# Reshaping a nanobody around a helical tryptophan

A tryptophan on a short helix is the landmark of this binding site on a transcriptional regulator from Enterobacterales. Around it lie histidines, tyrosines and several acidic side chains.

The target: MKLTTHKELHDKWMKDPEYRAAYEEETRKERLQETLQQWREHAGLTRQEIAKIMGVNASTVSRMESNVDKASINTLARYAKACGVENPIIAL

The starting nanobody: QVQLQESGGGLVQAGGSLRLSCTVSGRLGSMSFIGWFRQAAGKGREFVAAMWWSRGRTYHTDSVKGRFTISKDSAKNTMYLQMNSLKPEDTAVYYCAHWNMLDVYEDDEEAFNWGQGTQVTVSS

Every structure and binding outcome here is computed rather than measured. Numbering runs sequentially along each chain, not by an antibody scheme. All mutations are in the nanobody, and each variant is compared with its parent, the best design so far.

## Asparagine in place of Tyr59

Is this CDR2 variant an improvement over the parent?

Prediction: No, it's on par. Asn59 still rests against target Trp13 but lacks the tyrosine's hydrogen bond to target Asp16. New CDR1 contacts may offset that loss and a looser framework hold on target Thr4.

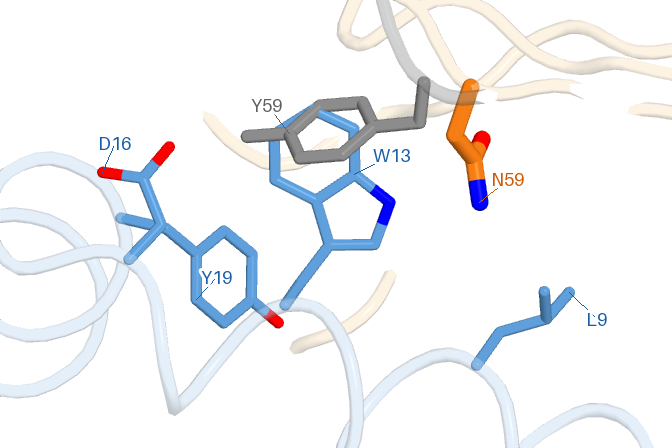
Asparagine in place of Tyr59 near target Trp13 and Asp16, with the old side chain gray, the new one orange and target residues blue. Throughout, dashed lines are the polar contacts of just the one model drawn; the text counts only contacts that most of the models share.

## Tyrosine in place of Phe33, methionine in place of Arg55, aspartate in place of Tyr59

Do these mutations make the nanobody a less effective binder?

Prediction: Yes, less effective. In CDR1, Tyr33 keeps target Trp13 but loses Tyr19. Uncharged Met55 gives up the salt bridge to target Glu18, while Asp59 leaves target Asp16 for Lys12. The pose shifts, and the new pairing apparently cannot cover the losses.

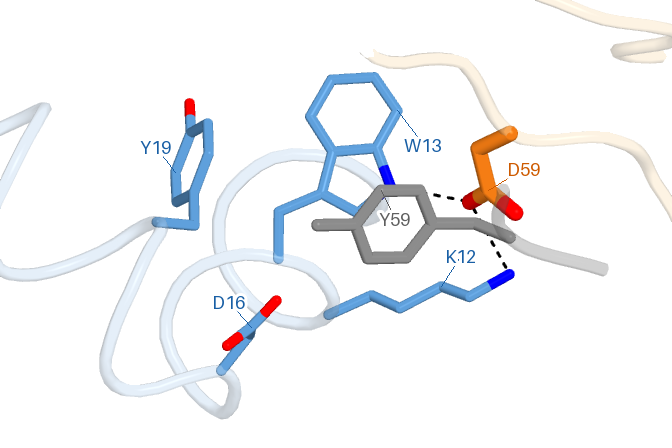
Aspartate in place of Tyr59, with target Lys12, Trp13 and Asp16.

## Lysine in place of Arg57

Is this CDR2 variant an upgrade or a downgrade?

Prediction: Neither; a sideways move. Lysine keeps arginine's salt bridges to target Asp16 and Glu18, suggesting that either positive side chain serves.

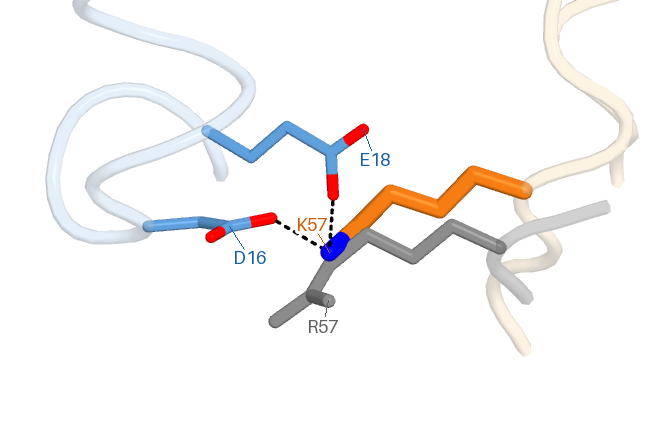
Lysine in place of Arg57, with target Asp16 and Glu18.

## Valine in place of Trp99, leucine in place of Met101, tyrosine in place of Asp108

What should these CDR3 mutations do to binding strength?

Prediction: Probably weaken it. In the parent, Trp99 covers target His6, Leu9 and Trp13, Met101 lies against target Tyr19, Ala22 and Tyr23, and Asp108 meets target Thr5. The variant has no reliable pose, so contacts cannot explain the decline.

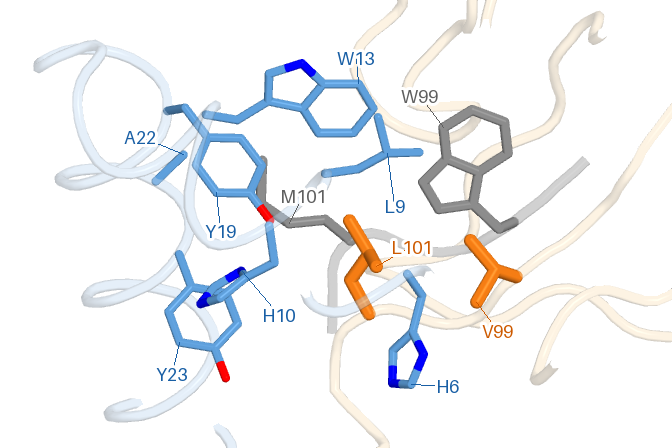
Leucine in place of Met101 and valine in place of Trp99, with target His6, Trp13, Tyr19 and Tyr23.

## Glycine in place of Arg55, isoleucine in place of Val104, proline in place of Phe112

Does binding get worse or better with this variant?

Prediction: Worse, most likely. Ile104 adds target Tyr23 to valine's contacts with Lys7 and His10. However, Gly55 cannot pair with target Glu18, and Pro112 keeps target His6 but loses Thr5. Either loss could outweigh the extra packing.

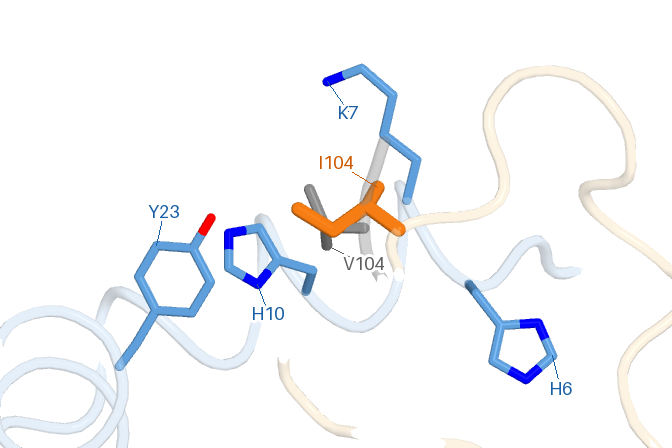
Isoleucine in place of Val104, with target Lys7, His10 and Tyr23.

## Lysine in place of Ser30

Does this CDR1 variant bind less well than the parent?

Prediction: No, it binds better. Serine has no lasting contact, whereas lysine reaches target Glu26. That salt bridge seems worth more than the repulsion from nearby target Lys29. Lys30 is carried forward.

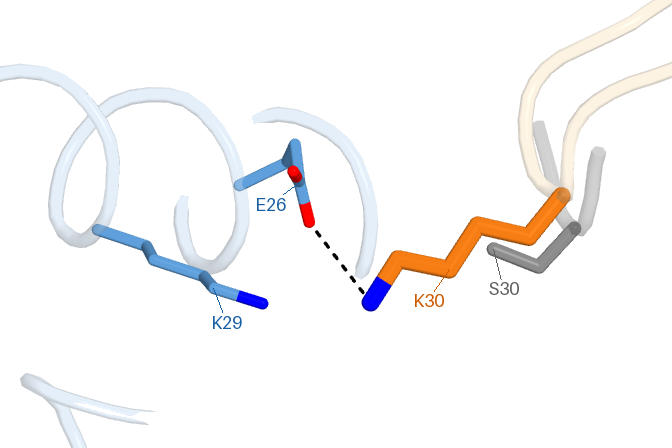
Lysine in place of Ser30, with target Glu26 and Lys29.

## Aspartate in place of Asn100

Does this CDR3 variant improve on the parent?

Prediction: No, it's level. Both side chains only graze target His6, so the added charge probably has little to act on.

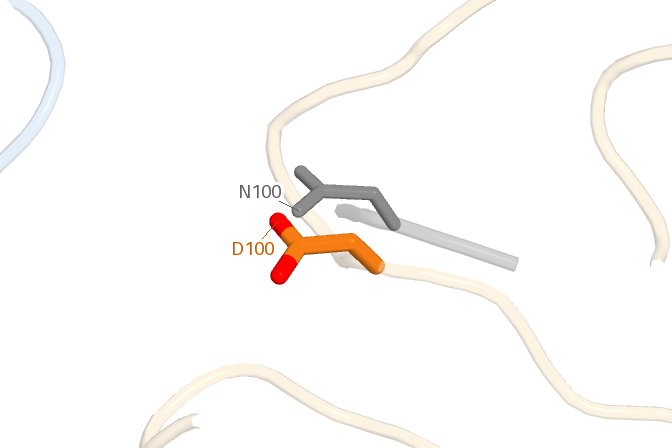
Aspartate in place of Asn100, with no target residue close enough to draw.

## Leucine in place of Met31, tyrosine in place of Trp99, glycine in place of Met101

Do these mutations make binding less effective?

Prediction: No; equally effective. Tyr99 keeps target His6 and Leu9 but loses Trp13, and Gly101 gives up methionine's packing. Leu31 now reaches beyond target Glu26 to Tyr19, Ala22 and Tyr23, the very surface Met101 vacates. CDR1 appears to cover for CDR3.

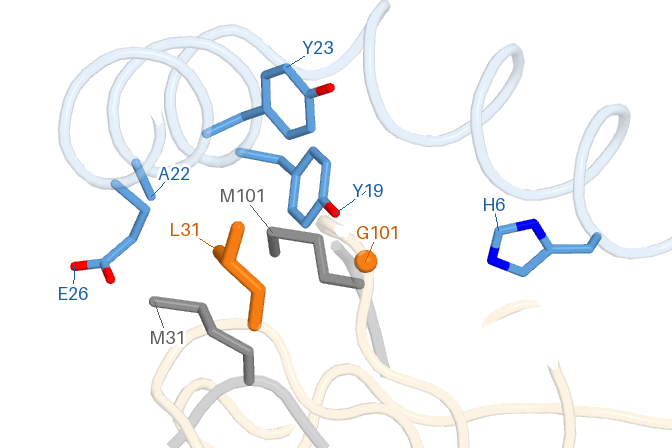
Glycine in place of Met101 and leucine in place of Met31, with target Tyr19, Ala22, Tyr23 and Glu26.

## Leucine in place of Trp99, proline in place of Met101, alanine in place of Val104

For binding, is this trio an upgrade or a downgrade?

Prediction: Neither. Leu99 retains target His6 and Trp13, and Pro101 retains target Tyr19 and Tyr23, though Ala104 falls short of the target. Met31 spreads onto the tyrosines, perhaps compensating for the smaller side chains.

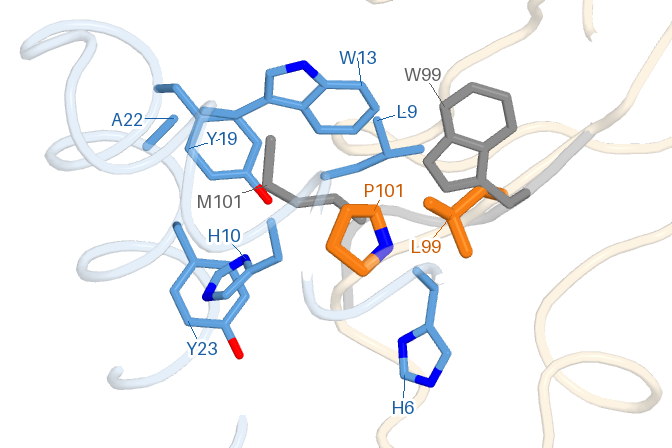
Proline in place of Met101 and leucine in place of Trp99, with target His6, Trp13, Tyr19 and Tyr23.

## Aspartate in place of Lys30, serine in place of Met31, glycine in place of Ala111

What, if anything, should these mutations do to binding strength?

Prediction: Probably nothing. Reversing the charge swaps partners: Asp30 pairs with target Lys29 and sits unfavorably near Glu26. Ser31 loses its packing on target Glu26, and Gly111 gives up a marginal touch on target His6. Arg55 moves from target Glu18 to Glu25 and Glu26, which may balance things.

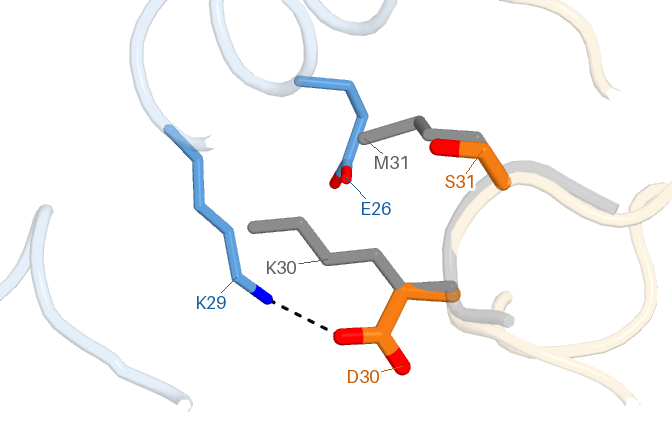
Aspartate in place of Lys30 and serine in place of Met31, with target Glu26 and Lys29 and the parent overlaid on the new pose.

## Tyrosine in place of Asn100, glycine in place of Leu102, glutamine in place of Phe112

Is binding worse or better with this variant?

Prediction: Much worse, most likely. Gly102 loses leucine's packing against target Tyr23 and Glu26, Gln112 merely brushes target His6, and Tyr100 finds no partner. Removing two hydrophobic CDR3 contacts together is a plausible cause.

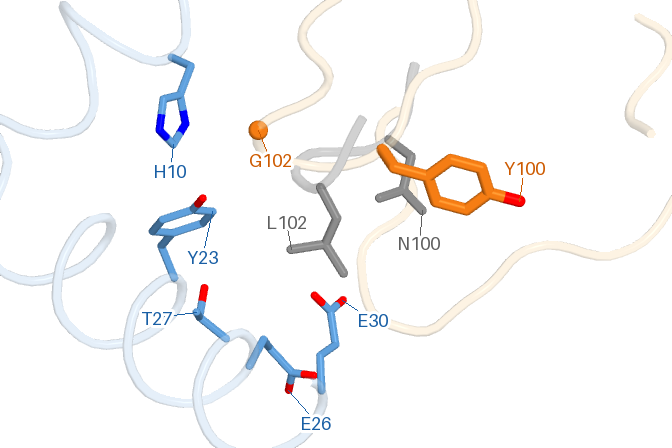
Glycine in place of Leu102 and tyrosine in place of Asn100, with target Tyr23, Glu26, Thr27 and Glu30.

## Isoleucine in place of Phe33, leucine in place of Val104, tyrosine in place of Asp108

Does this variant bind less well than the parent?

Prediction: Yes, far less well. The parent's Phe33 lies against target Trp13 and Tyr19, Val104 against target Lys7 and His10, and Asp108 against target Thr5. Losing the aromatic ring could matter, but no dependable pose emerges to show why.

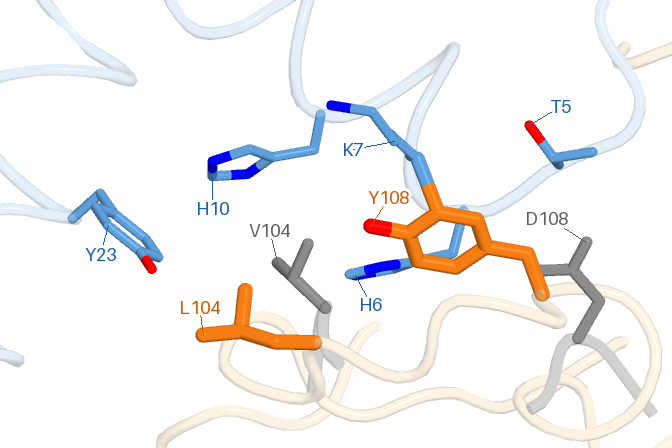
Tyrosine in place of Asp108 and leucine in place of Val104, with target Thr5, Lys7 and His10.

## Lysine in place of Asn100, phenylalanine in place of Leu102, serine in place of Phe112

Is this combination an improvement over the parent?

Prediction: No, it's a large step backward. Phe102 touches target Thr27 and Glu30 instead of Tyr23 and Glu26, so bulk alone seems no substitute for leucine's fit. Ser112 and Lys100 make no stable contact, and Lys30 loses its salt bridge.

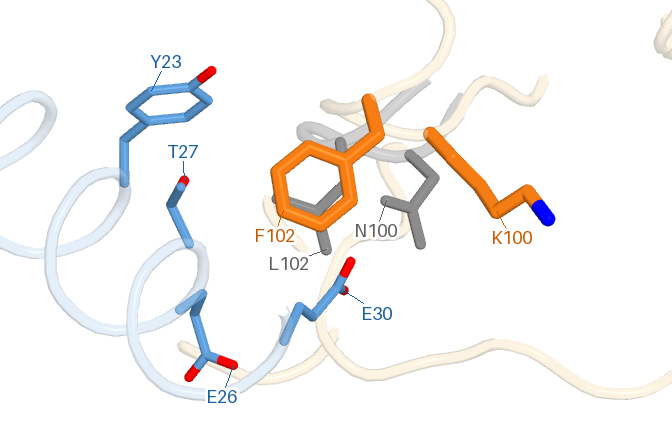
Phenylalanine in place of Leu102 and lysine in place of Asn100, with target Tyr23, Glu26, Thr27 and Glu30.

## Arginine in place of Met31, lysine in place of Arg57, aspartate in place of Asn100

Do these mutations leave the nanobody less effective at binding?

Prediction: No, more effective. Arg31 keeps methionine's packing on target Glu26 and adds a salt bridge to target Glu30, although Lys30 loses its own. Lys57 holds target Asp16 and Glu18, Asp100 stays peripheral, and Trp99 gains a hydrogen bond to target His6. Lys57 and Asp100 each look neutral alone, hinting at arginine, but it is never tested separately. All three are carried forward.

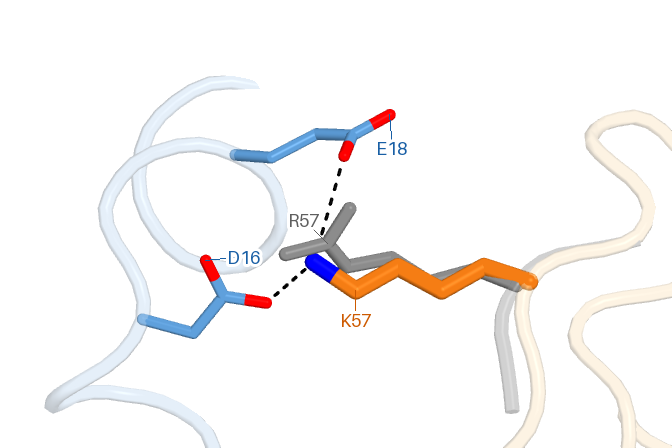
Lysine in place of Arg57, with target Asp16 and Glu18.

## Proline in place of Asp103

Is this CDR3 variant an upgrade or a downgrade?

Prediction: Neither; a sideways move. Proline, which has no backbone NH, trades a backbone hydrogen bond to target His6 for packing against it. Val104 loses its contacts, while Lys30 and Arg31 both pair with target Glu26, possibly evening the balance.

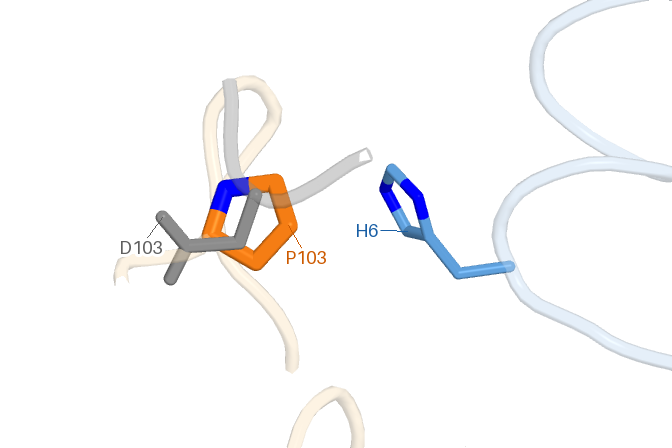
Proline in place of Asp103, with target His6.

## Asparagine in place of Trp52, histidine in place of Tyr59, aspartate in place of Glu110

What should these mutations do to binding strength?

Prediction: Probably strengthen it. In CDR2, Asn52 gives up tryptophan's packing on target Glu18, Tyr19 and Ala22, while His59 adds target Tyr19 to its Trp13 contact. Arg55 leaves target Glu18 to pair with Glu25 and lie along Ala22 and Glu26, perhaps using the freed space. Position 110 in CDR3 stays out of contact. No mutation can be credited alone, and all three are carried forward.

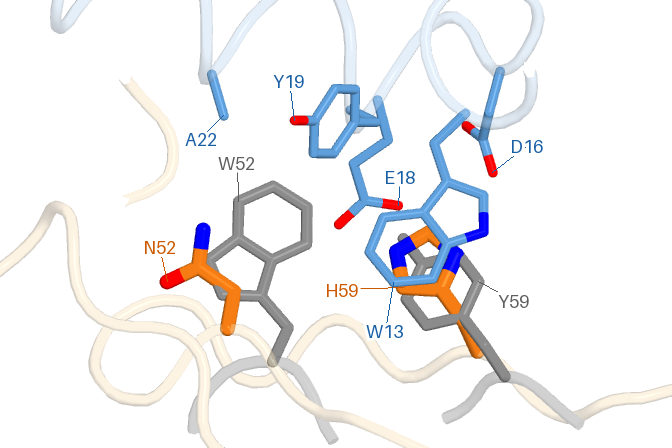
Histidine in place of Tyr59 and asparagine in place of Trp52, with target Trp13, Glu18, Tyr19 and Ala22.

## Aspartate in place of Tyr105

Does binding get worse or better with this CDR3 variant?

Prediction: Most likely neither. Tyrosine only skims target Lys7, and aspartate forms no lasting salt bridge with it, so little is lost or gained.

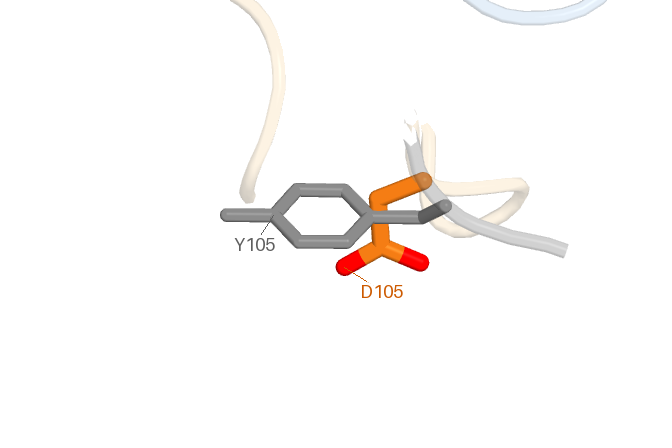
Aspartate in place of Tyr105, with no target residue close enough to draw.

## Asparagine in place of Trp99, isoleucine in place of Leu102, serine in place of Val104

Does this variant bind less well than the parent?

Prediction: Yes, far less well. The parent's three side chains cover a stretch of the target from His6 to Glu30. Making two of them small and polar may strip away too much hydrophobic surface, though the pose is too uncertain to confirm it.

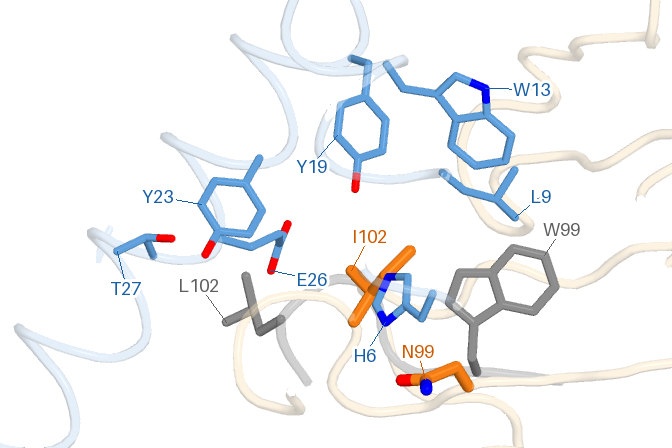
Isoleucine in place of Leu102 and asparagine in place of Trp99, overlaid on the parent's pose with target His6, Trp13, Tyr23 and Glu26.

## Serine in place of Asp110

Is this variant an improvement over the parent?

Prediction: No, it's on par. Neither side chain holds on to the target, and neighboring Ala111 slips off target His6 at no apparent cost.

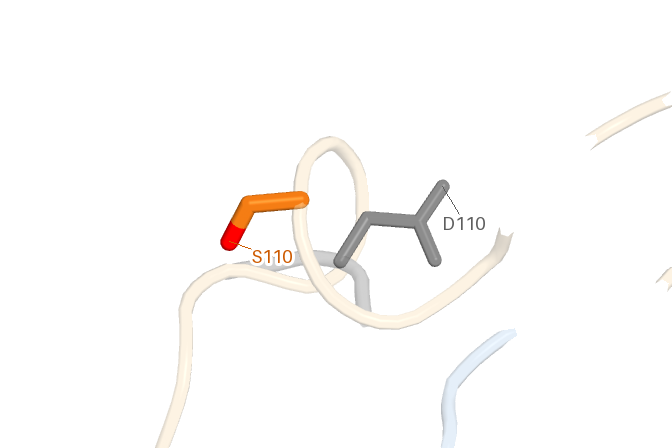
Serine in place of Asp110, with the parent overlaid on the new pose and no target residue close enough to draw.

## What this target wants

The best design carries Lys30, Arg31, Asn52, Lys57, His59, Asp100 and Asp110: QVQLQESGGGLVQAGGSLRLSCTVSGRLGKRSFIGWFRQAAGKGREFVAAMNWSRGKTHHTDSVKGRFTISKDSAKNTMYLQMNSLKPEDTAVYYCAHWDMLDVYEDDEDAFNWGQGTQVTVSS

It is predicted to bind far better than the starting nanobody, with a moderately confident interface.

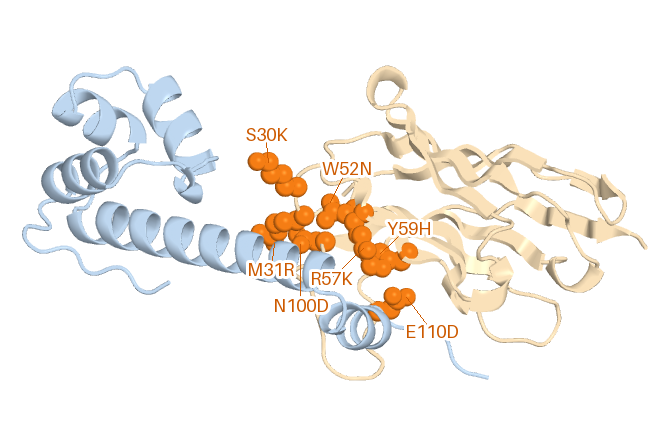
The final complex, with the target pale blue, the nanobody pale orange and side chains that differ from the start as orange spheres.

The predictions favor hydrophobic packing bordered by positive charge. Phe33, Phe47 and His59 gather around target Trp13, Trp99 and Phe112 meet target His6, and Met101 and Leu102 cover target Tyr23. Around them, Lys57 pairs with target Asp16 and Glu18, Arg55 with target Glu25 and Glu26, and Arg31 with target Glu30. Lysine at 30 helps on arrival, though its salt bridge does not persist.

Position 99 tolerates tyrosine or leucine, and 101 can shrink, in variants where residue 31 covers the target's tyrosines. Position 52 need not be large, and 105 and 110 accept the small polar replacements tried.

The predictions argue against replacing Phe33, Arg55, Leu102 or Phe112, putting tyrosine at 108, or reducing 99 to valine or asparagine. Every such variant fares worse, but each carries other mutations too, so no single one is proven responsible.